# A nanobody against a strand-rich face of trafficking protein particle complex subunit 13

A tyrosine, with its broad ring and hydrogen-bonding hydroxyl, lies among the hydrophobic and charged side chains of this site. It belongs to the target, the trafficking protein particle complex subunit 13 N-terminal domain-containing protein of Rubroshorea leprosula. All structures and binding outcomes here are computed, not measured.

Target sequence: MGLSGLLVLPQSFGAIYLGETFCSYISINNSSNYEVRDIIIKAEIQTERQRILLLDTSKSPVESIRAGGRYDFIVEHDVKELGAHTPVCTALYNDGDGERKYLPQFFKFIVSNPLSVRTKVRAVKVG

Starting nanobody: EVQLVESGGGVVQPGGSLRLSCAASGSIDDGFSEAWYRQAPGKQRELVALIDHDGETYSADSVKGRFTISRVNAKDTVYLQMNSLRPEDTALYYCYMLVISGGEPSQYWGQGTLVTVSS

Structure prediction before any mutation:
């Protein structure tokens, strides 16, 4: 196929916590031997409660990506909800034969509360 | 689990019209995008038209101005109105839905409905 996407998750080393910023580098790679054209890119995060738009190029489509080329961008979102978050990146584009293609890609991360308050009772043994 | 059932295919003369329907059976909580694809014998499957969750539509250049995708959410049904049909539109037409429910994406495909445009 003509295009593939790379979404680099910011938390490959740990958890994402409430109040942190999700930040992702997205690279759309044209691994074909021909140019693709008129690329509409949308990036969103879907949560239990809402869909959060991060990028929408529909009013200014990426004109073309050369054979073997790439298109890169960064998306950011300050995380304000707990639970499952599904980043979705979609591309609509014309391939080398003029056919329209749709490429959806999905990722997932879990947002947790950074604070847990526990009370421990200590027993005194001496005295 | 969701099953997609297409209907409305058939044989039609060039210049004619057909309306394809795609009904979802089972539970769909959140639709993200819906589309029609087609595949002619010996060719790769290609996107014909897509409607996203905001109601924005996109079409292949080869069908722009002739085919219109629409959705009736209350019926979990997606339509493709095909006008000014040409022999090159002959293909097996597939319904596609991308659903994100509880943060989990799922893709569903129908079995296809055959459209033949010939005299």
């Amino acid at each position: 196929m003509g295009l593939s996407g790379l979404l680099v998750l910011p938390q490959s080393f740990g958890a994402i916590y409430l109040g942190e910023t999700f930040c992702s580098y997205i690279s759309i790679n044209n691994s074909s031997n021909y140019e693709v054209r008129d690329i509409i890119i949308k990036a969103e995060i879907q949560t239990e409660r809402q869909r959060i738009l991060l990028l929408d190029t529909s009013k200014s489509p990426v004109e073309s990506i050369r054979a073997g080329g790439r298109y890169d961008f960064i998306v950011e979102h300050d995380v304000k909800e707990l639970g499952a978050h599904t980043p979705v990146c979609t591309a609509l584009y014309n391939d080398g034969d003029g056919e329209r293609k749709y490429l959806p890609q999905f990722f997932k991360f879990i947002v947790s509360n950074p604070l847990s308050v526990r009370t421990k009772v200590r027993a005194v043994k001496v005295g | 689990e969701v099953q997609l059932v297409e209907s409305g295919g058939g044989v039609v003369q060039p210049g004619g019209s057909l309306r394809l329907s795609c009904a979802a059976s089972g539970s769909i909580d959140d639709g993200f995008s819906e589309a029609w694809y087609r595949q002619a014998p010996g060719k790769q499957r290609e996107l014909v038209a897509l409607i996203d969750h905001d109601g924005e539509t996109y079409s292949a250049d080869s069908v722009k101005g002739r085919f219109t995708i629409s959705r009736v959410n209350a019926k979990d049904t997606v339509y493709l109105q095909m006008n000014s049909l040409r022999p090159e539109d002959t293909a097996l037409y597939y319904c596609y839905m991308l659903v994100i429910s509880g943060g989990e994406p799922s893709q569903y495909w129908g079995q296809g409905t055959l459209v033949t445009v010939s005299s």

Numbering is sequential along each chain. Substitutions are always in the binder, and each variant is compared with the parent, the best design so far.

## CDR3 and the target's aromatic residues

What does D30L+Y96S+G103K do to the starting design?

Prediction: It comes out behind. Binder Leu30 gains a backbone hydrogen bond to target Arg51, but Y96S removes the ring resting against target Tyr102. G103K drops a backbone hydrogen bond to target Thr86, and binder Glu104 loses its salt bridge to target Lys108.

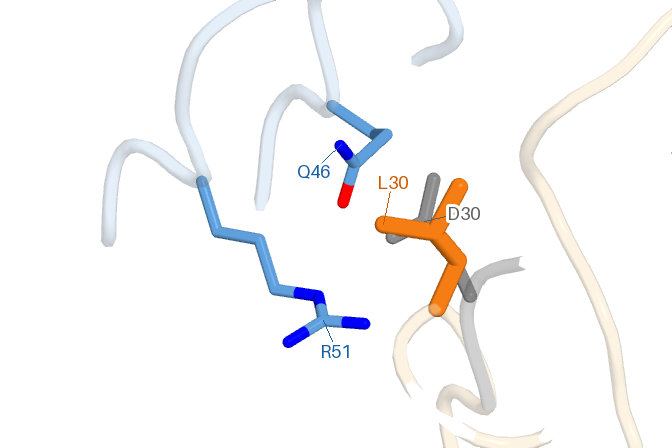
D30L is shown with the old side chain gray, the new one orange, and target Gln46 and Arg51 blue. Each close-up shows one of several predicted models, with close polar atoms joined by dashes; only those that persist from model to model count as bonds in the text.

How does Y96Q+I100L+G102I fare?

Prediction: The calculation strongly disfavors it. Binder Leu100 adds contacts with target Val88 and Phe106, and binder Ile102 meets target Gln46, Thr47 and Glu48. Yet Y96Q gives up target Tyr102, a loss that may outweigh the new packing.

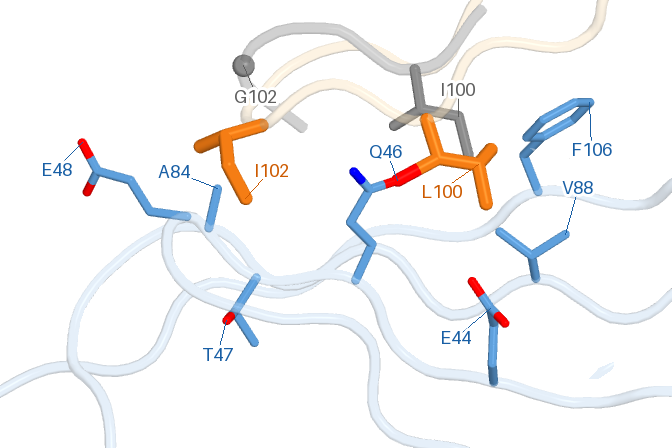
I100L+G102I appears with target Gln46, Thr47, Glu48, Val88 and Phe106.

## CDR2 and the neighboring strands

Where does H53Y+Y58D+L98F land?

Prediction: It comes out ahead and becomes the parent. Binder Asp58 trades contacts with target Ile40 and Lys42 for a salt bridge to target Arg100. Binder Phe98 reaches target Val88 as well as Pro104 and Phe106, a nonpolar patch suited to a phenyl ring. Binder Tyr53 keeps a hydrogen bond to target Glu44 and now lies against it too. Any of these could contribute.

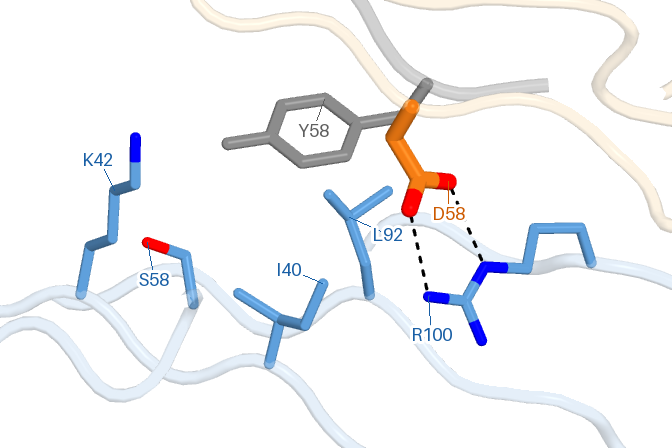
Y58D is drawn with target Ile40, Lys42, Leu92 and Arg100.

What follows from L50R+E56L?

Prediction: This variant falls far behind. Binder Arg50 still touches target Leu92 and Tyr102, but placing a charge against them is probably costly. E56L also removes a salt bridge to target Lys42, and binder Ser33 loses its hydrogen bond to target Tyr102.

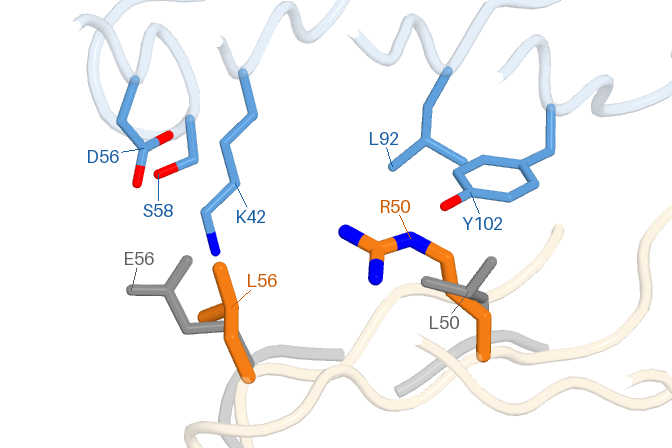
L50R+E56L is shown with target Lys42, Asp56, Leu92 and Tyr102.

How does D58S+S59D+F98Y compare?

Prediction: It is heavily disfavored by the calculation. D58S reduces the salt bridge with target Arg100 to a hydrogen bond, while binder Asp59 only grazes that arginine. F98Y keeps its partners but may bury a hydroxyl among them. The contacts alone do not explain so large a drop.

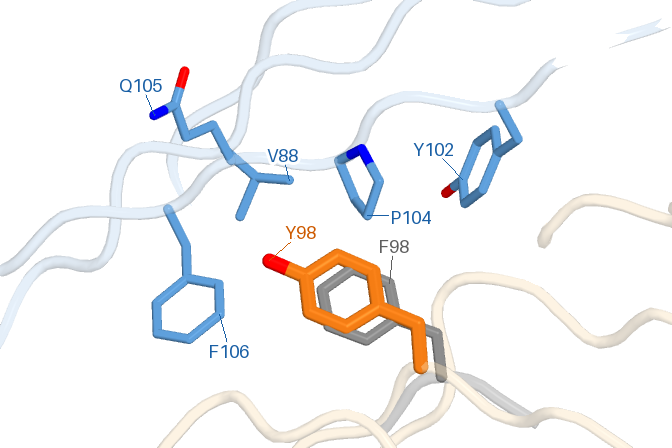
F98Y appears with target Val88, Pro104 and Phe106.

What is the effect of G31L+Y53N+D58N?

Prediction: It comes out about level, and the parent stays. G31L loses a backbone hydrogen bond to target Arg51, but binder Asn53 hydrogen-bonds to target Lys42, Glu44 and Arg51. Binder Asn58 holds target Arg100 through a hydrogen bond alone. New salt bridges from binder Asp54 to target Lys42 and Arg51 may offset the losses.

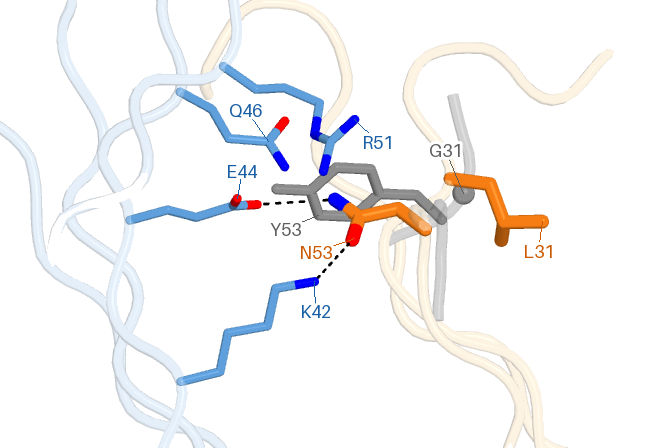
G31L+Y53N is drawn with target Lys42, Glu44 and Arg51.

What happens with D58Y+Y96K+F98W?

Prediction: It trails the parent by a wide margin. D58Y forfeits the salt bridge to target Arg100, and binder Lys96 finds no lasting partner. The pose shifts, with binder Trp98 meeting target Tyr102 and Pro104 but leaving Val88 and Phe106. Tryptophan may be too bulky here.

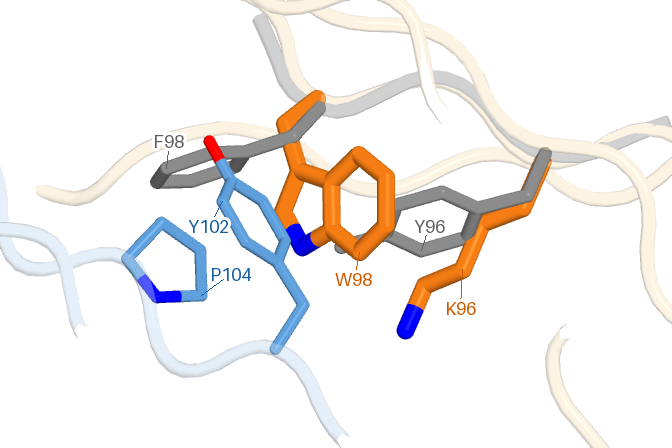
Y96K+F98W is shown with target Tyr102 and Pro104, the old binder superimposed on the new pose.

## CDR1 and CDR2 across the strands

How does the calculation treat F32Y+Y53N?

Prediction: It shows no clear preference, so the parent remains. Binder Tyr32 gains a hydrogen bond to target Glu44 but leaves Thr90. Binder Asn53 gains one to target Lys42 but no longer lies against Glu44. Polar gains seem to balance lost packing.

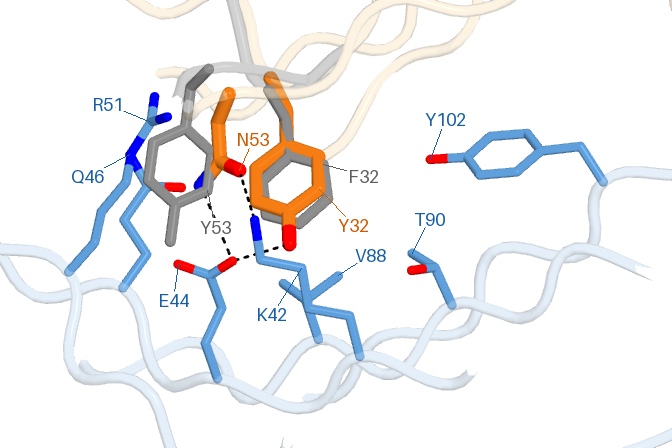
F32Y+Y53N appears with target Lys42, Glu44, Arg51, Val88 and Thr90.

What about L50K+Y96R?

Prediction: The variant ends far behind. It cannot be placed reliably on the target, so its contacts are unknown. Both replaced residues lie against target Tyr102 in the parent, suggesting that positive charges suit this patch poorly.

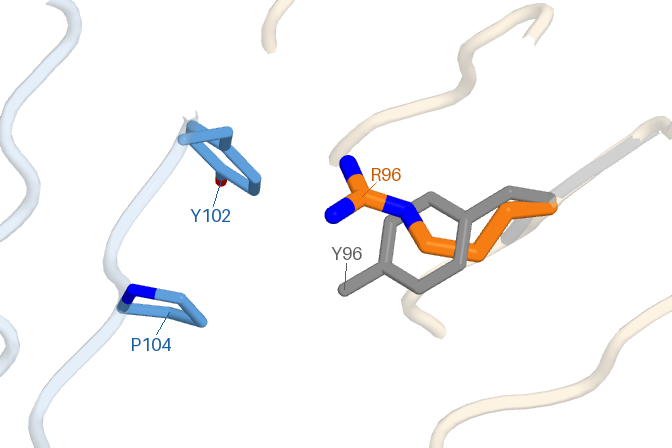
Y96R is drawn with target Tyr102 and Pro104, the variant superimposed on the parent's pose.

Where does D30S+F32Y+D58R stand?

Prediction: The calculation disfavors it sharply. Binder Ser30 stays peripheral, and binder Tyr32 loses target Thr90. The likeliest cause is D58R, which replaces the salt bridge to target Arg100 with two neighboring positive charges.

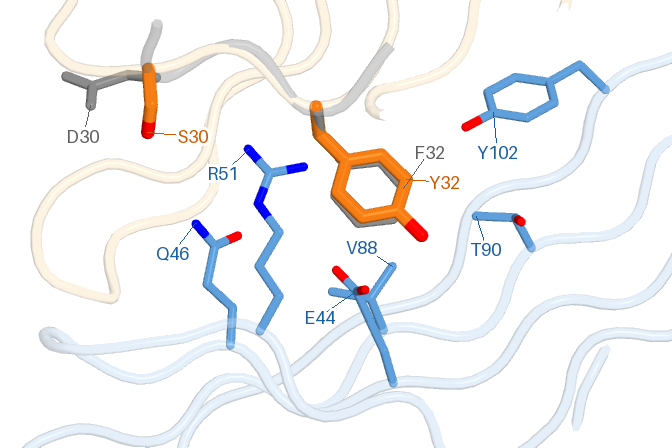
D30S+F32Y is shown with target Glu44, Gln46, Arg51, Val88 and Thr90.

How does I28V+F32Y+E56N perform?

Prediction: It roughly ties and is not carried forward. Binder position 28 has no persistent contact either way. Binder Tyr32 hydrogen-bonds to target Glu44 as binder Tyr53 lets go. E56N loses the salt bridge to target Lys42, but binder Asp54 takes it over, so neighbors appear to compensate.

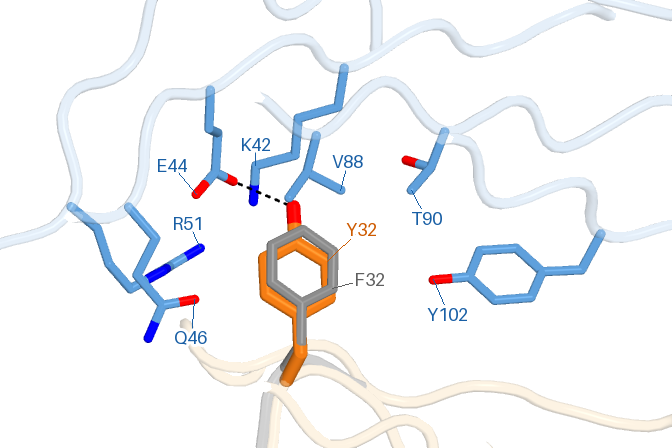
F32Y appears with target Glu44, Val88 and Thr90.

## The CDR3 tip and the region around target Lys42

What does D52V+I100V+G102A change?

Prediction: Favored by the calculation, it becomes the parent. Binder Ala102 settles against target Thr47, Glu48 and Ala84, loop residues that a methyl group can reach, and binder Val100 adds target Val88. D52V swaps a salt bridge for packing against target Lys42, whose charge now pairs with binder Asp54. The added packing may outweigh the salt bridges lost by binder Glu56 and Glu104.

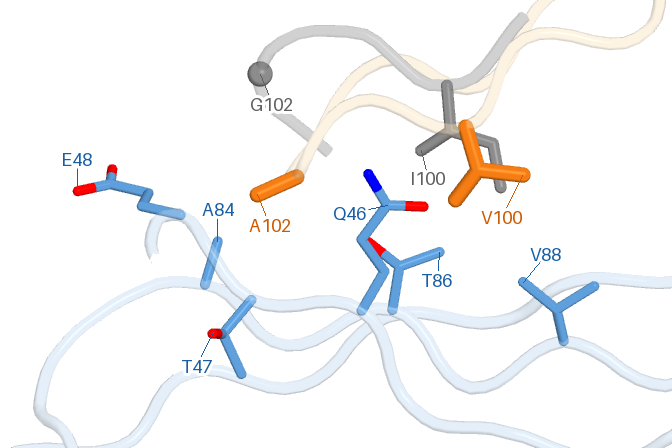
I100V+G102A is drawn with target Gln46, Thr47, Glu48, Ala84, Thr86 and Val88.

How does G31I+P105A fare?

Prediction: It moves ahead and is the new parent. Binder Ile31 keeps the backbone hydrogen bond to target Arg51. Binder Ala105 retains target Phe106 but leaves Thr86, which gains a backbone hydrogen bond from binder Glu104. Removing proline may let the loop adjust, though these small contact changes do not settle the cause.

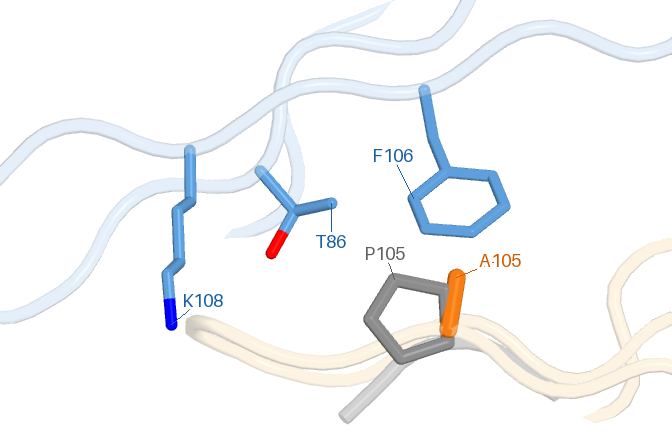
P105A is shown with target Thr86, Phe106 and Lys108.

What results from F32Y+Y53H+A102G?

Prediction: The outcome is about even, and the parent is kept. Binder Tyr32 adds a hydrogen bond to target Glu44, and binder His53 keeps its own while packing less. A102G abandons the target loops, and binder Phe98 loses target Val88 and Phe106. The contacts leave unclear why this costs so little.

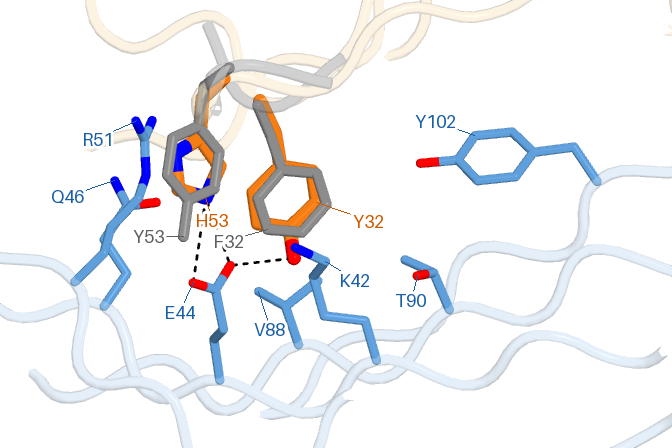
F32Y+Y53H appears with target Lys42, Glu44, Arg51, Val88 and Thr90.

Where does Y53R+A102V+G103L land?

Prediction: It comes out behind. Binder Arg53 loses the hydrogen bond to target Glu44 and sits near target Arg51, probably repelling it. Binder Val102 keeps the loop contacts and adds target Gln46. G103L moves a backbone hydrogen bond from target Thr86 to Lys108, and binder Glu104 also releases that threonine.

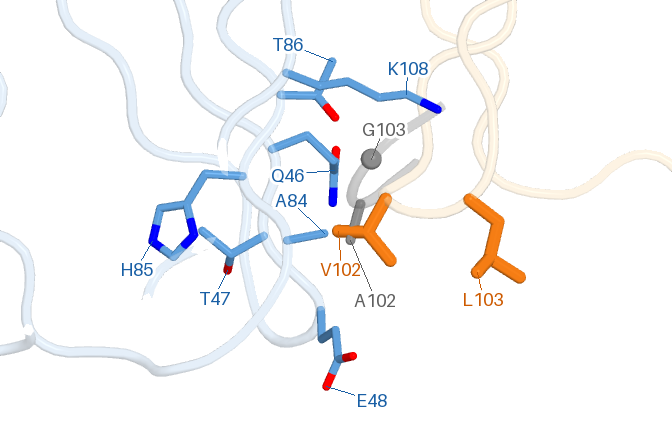
A102V+G103L is drawn with target Gln46, Thr47, Glu48, Ala84, Thr86 and Lys108.

## The whole interface

The best design carries G31I+D52V+H53Y+Y58D+L98F+I100V+G102A+P105A. It comes out far ahead of the start in the prediction, with a confidently modelled interface.

Final nanobody: EVQLVESGGGVVQPGGSLRLSCAASGSIDDIFSEAWYRQAPGKQRELVALIVYDGETDSADSVKGRFTISRVNAKDTVYLQMNSLRPEDTALYYCYMFVVSAGEASQYWGQGTLVTVSS

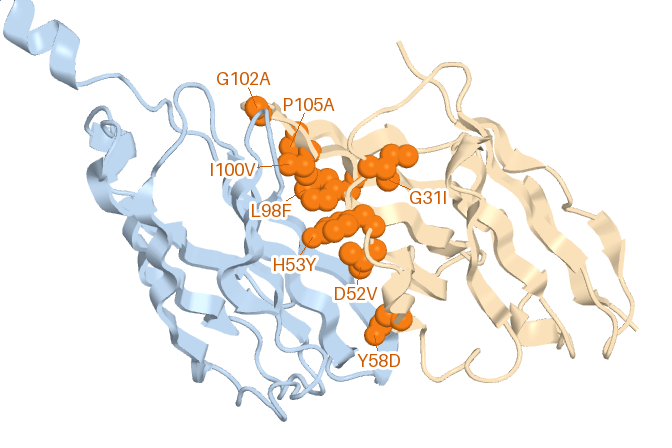
The final complex shows the target in pale blue and the binder in pale orange, with side chains changed from the start as orange spheres.

Because substitutions always come in groups, each position's preference is an inference. The predictions favor an uncharged core: binder Leu50 and Tyr96 against target Tyr102, binder Phe98 against target Val88, Pro104 and Phe106, and an aromatic ring at binder position 32.

Around that core, they favor binder Asp58 facing target Arg100, with asparagine tolerated, and a CDR2 carboxylate near target Lys42. Binder position 53 suits tyrosine, histidine or asparagine, each able to hydrogen-bond to target Glu44. In CDR3, the favored combination is compact Val100, Ala102, Gly103 and Ala105, with the loop's backbone bonded to target Thr86.

The calculations argue against positive charge at binder positions 50, 53, 58 and 96, against replacing binder Tyr96, and against enlarging binder Phe98 or Gly103.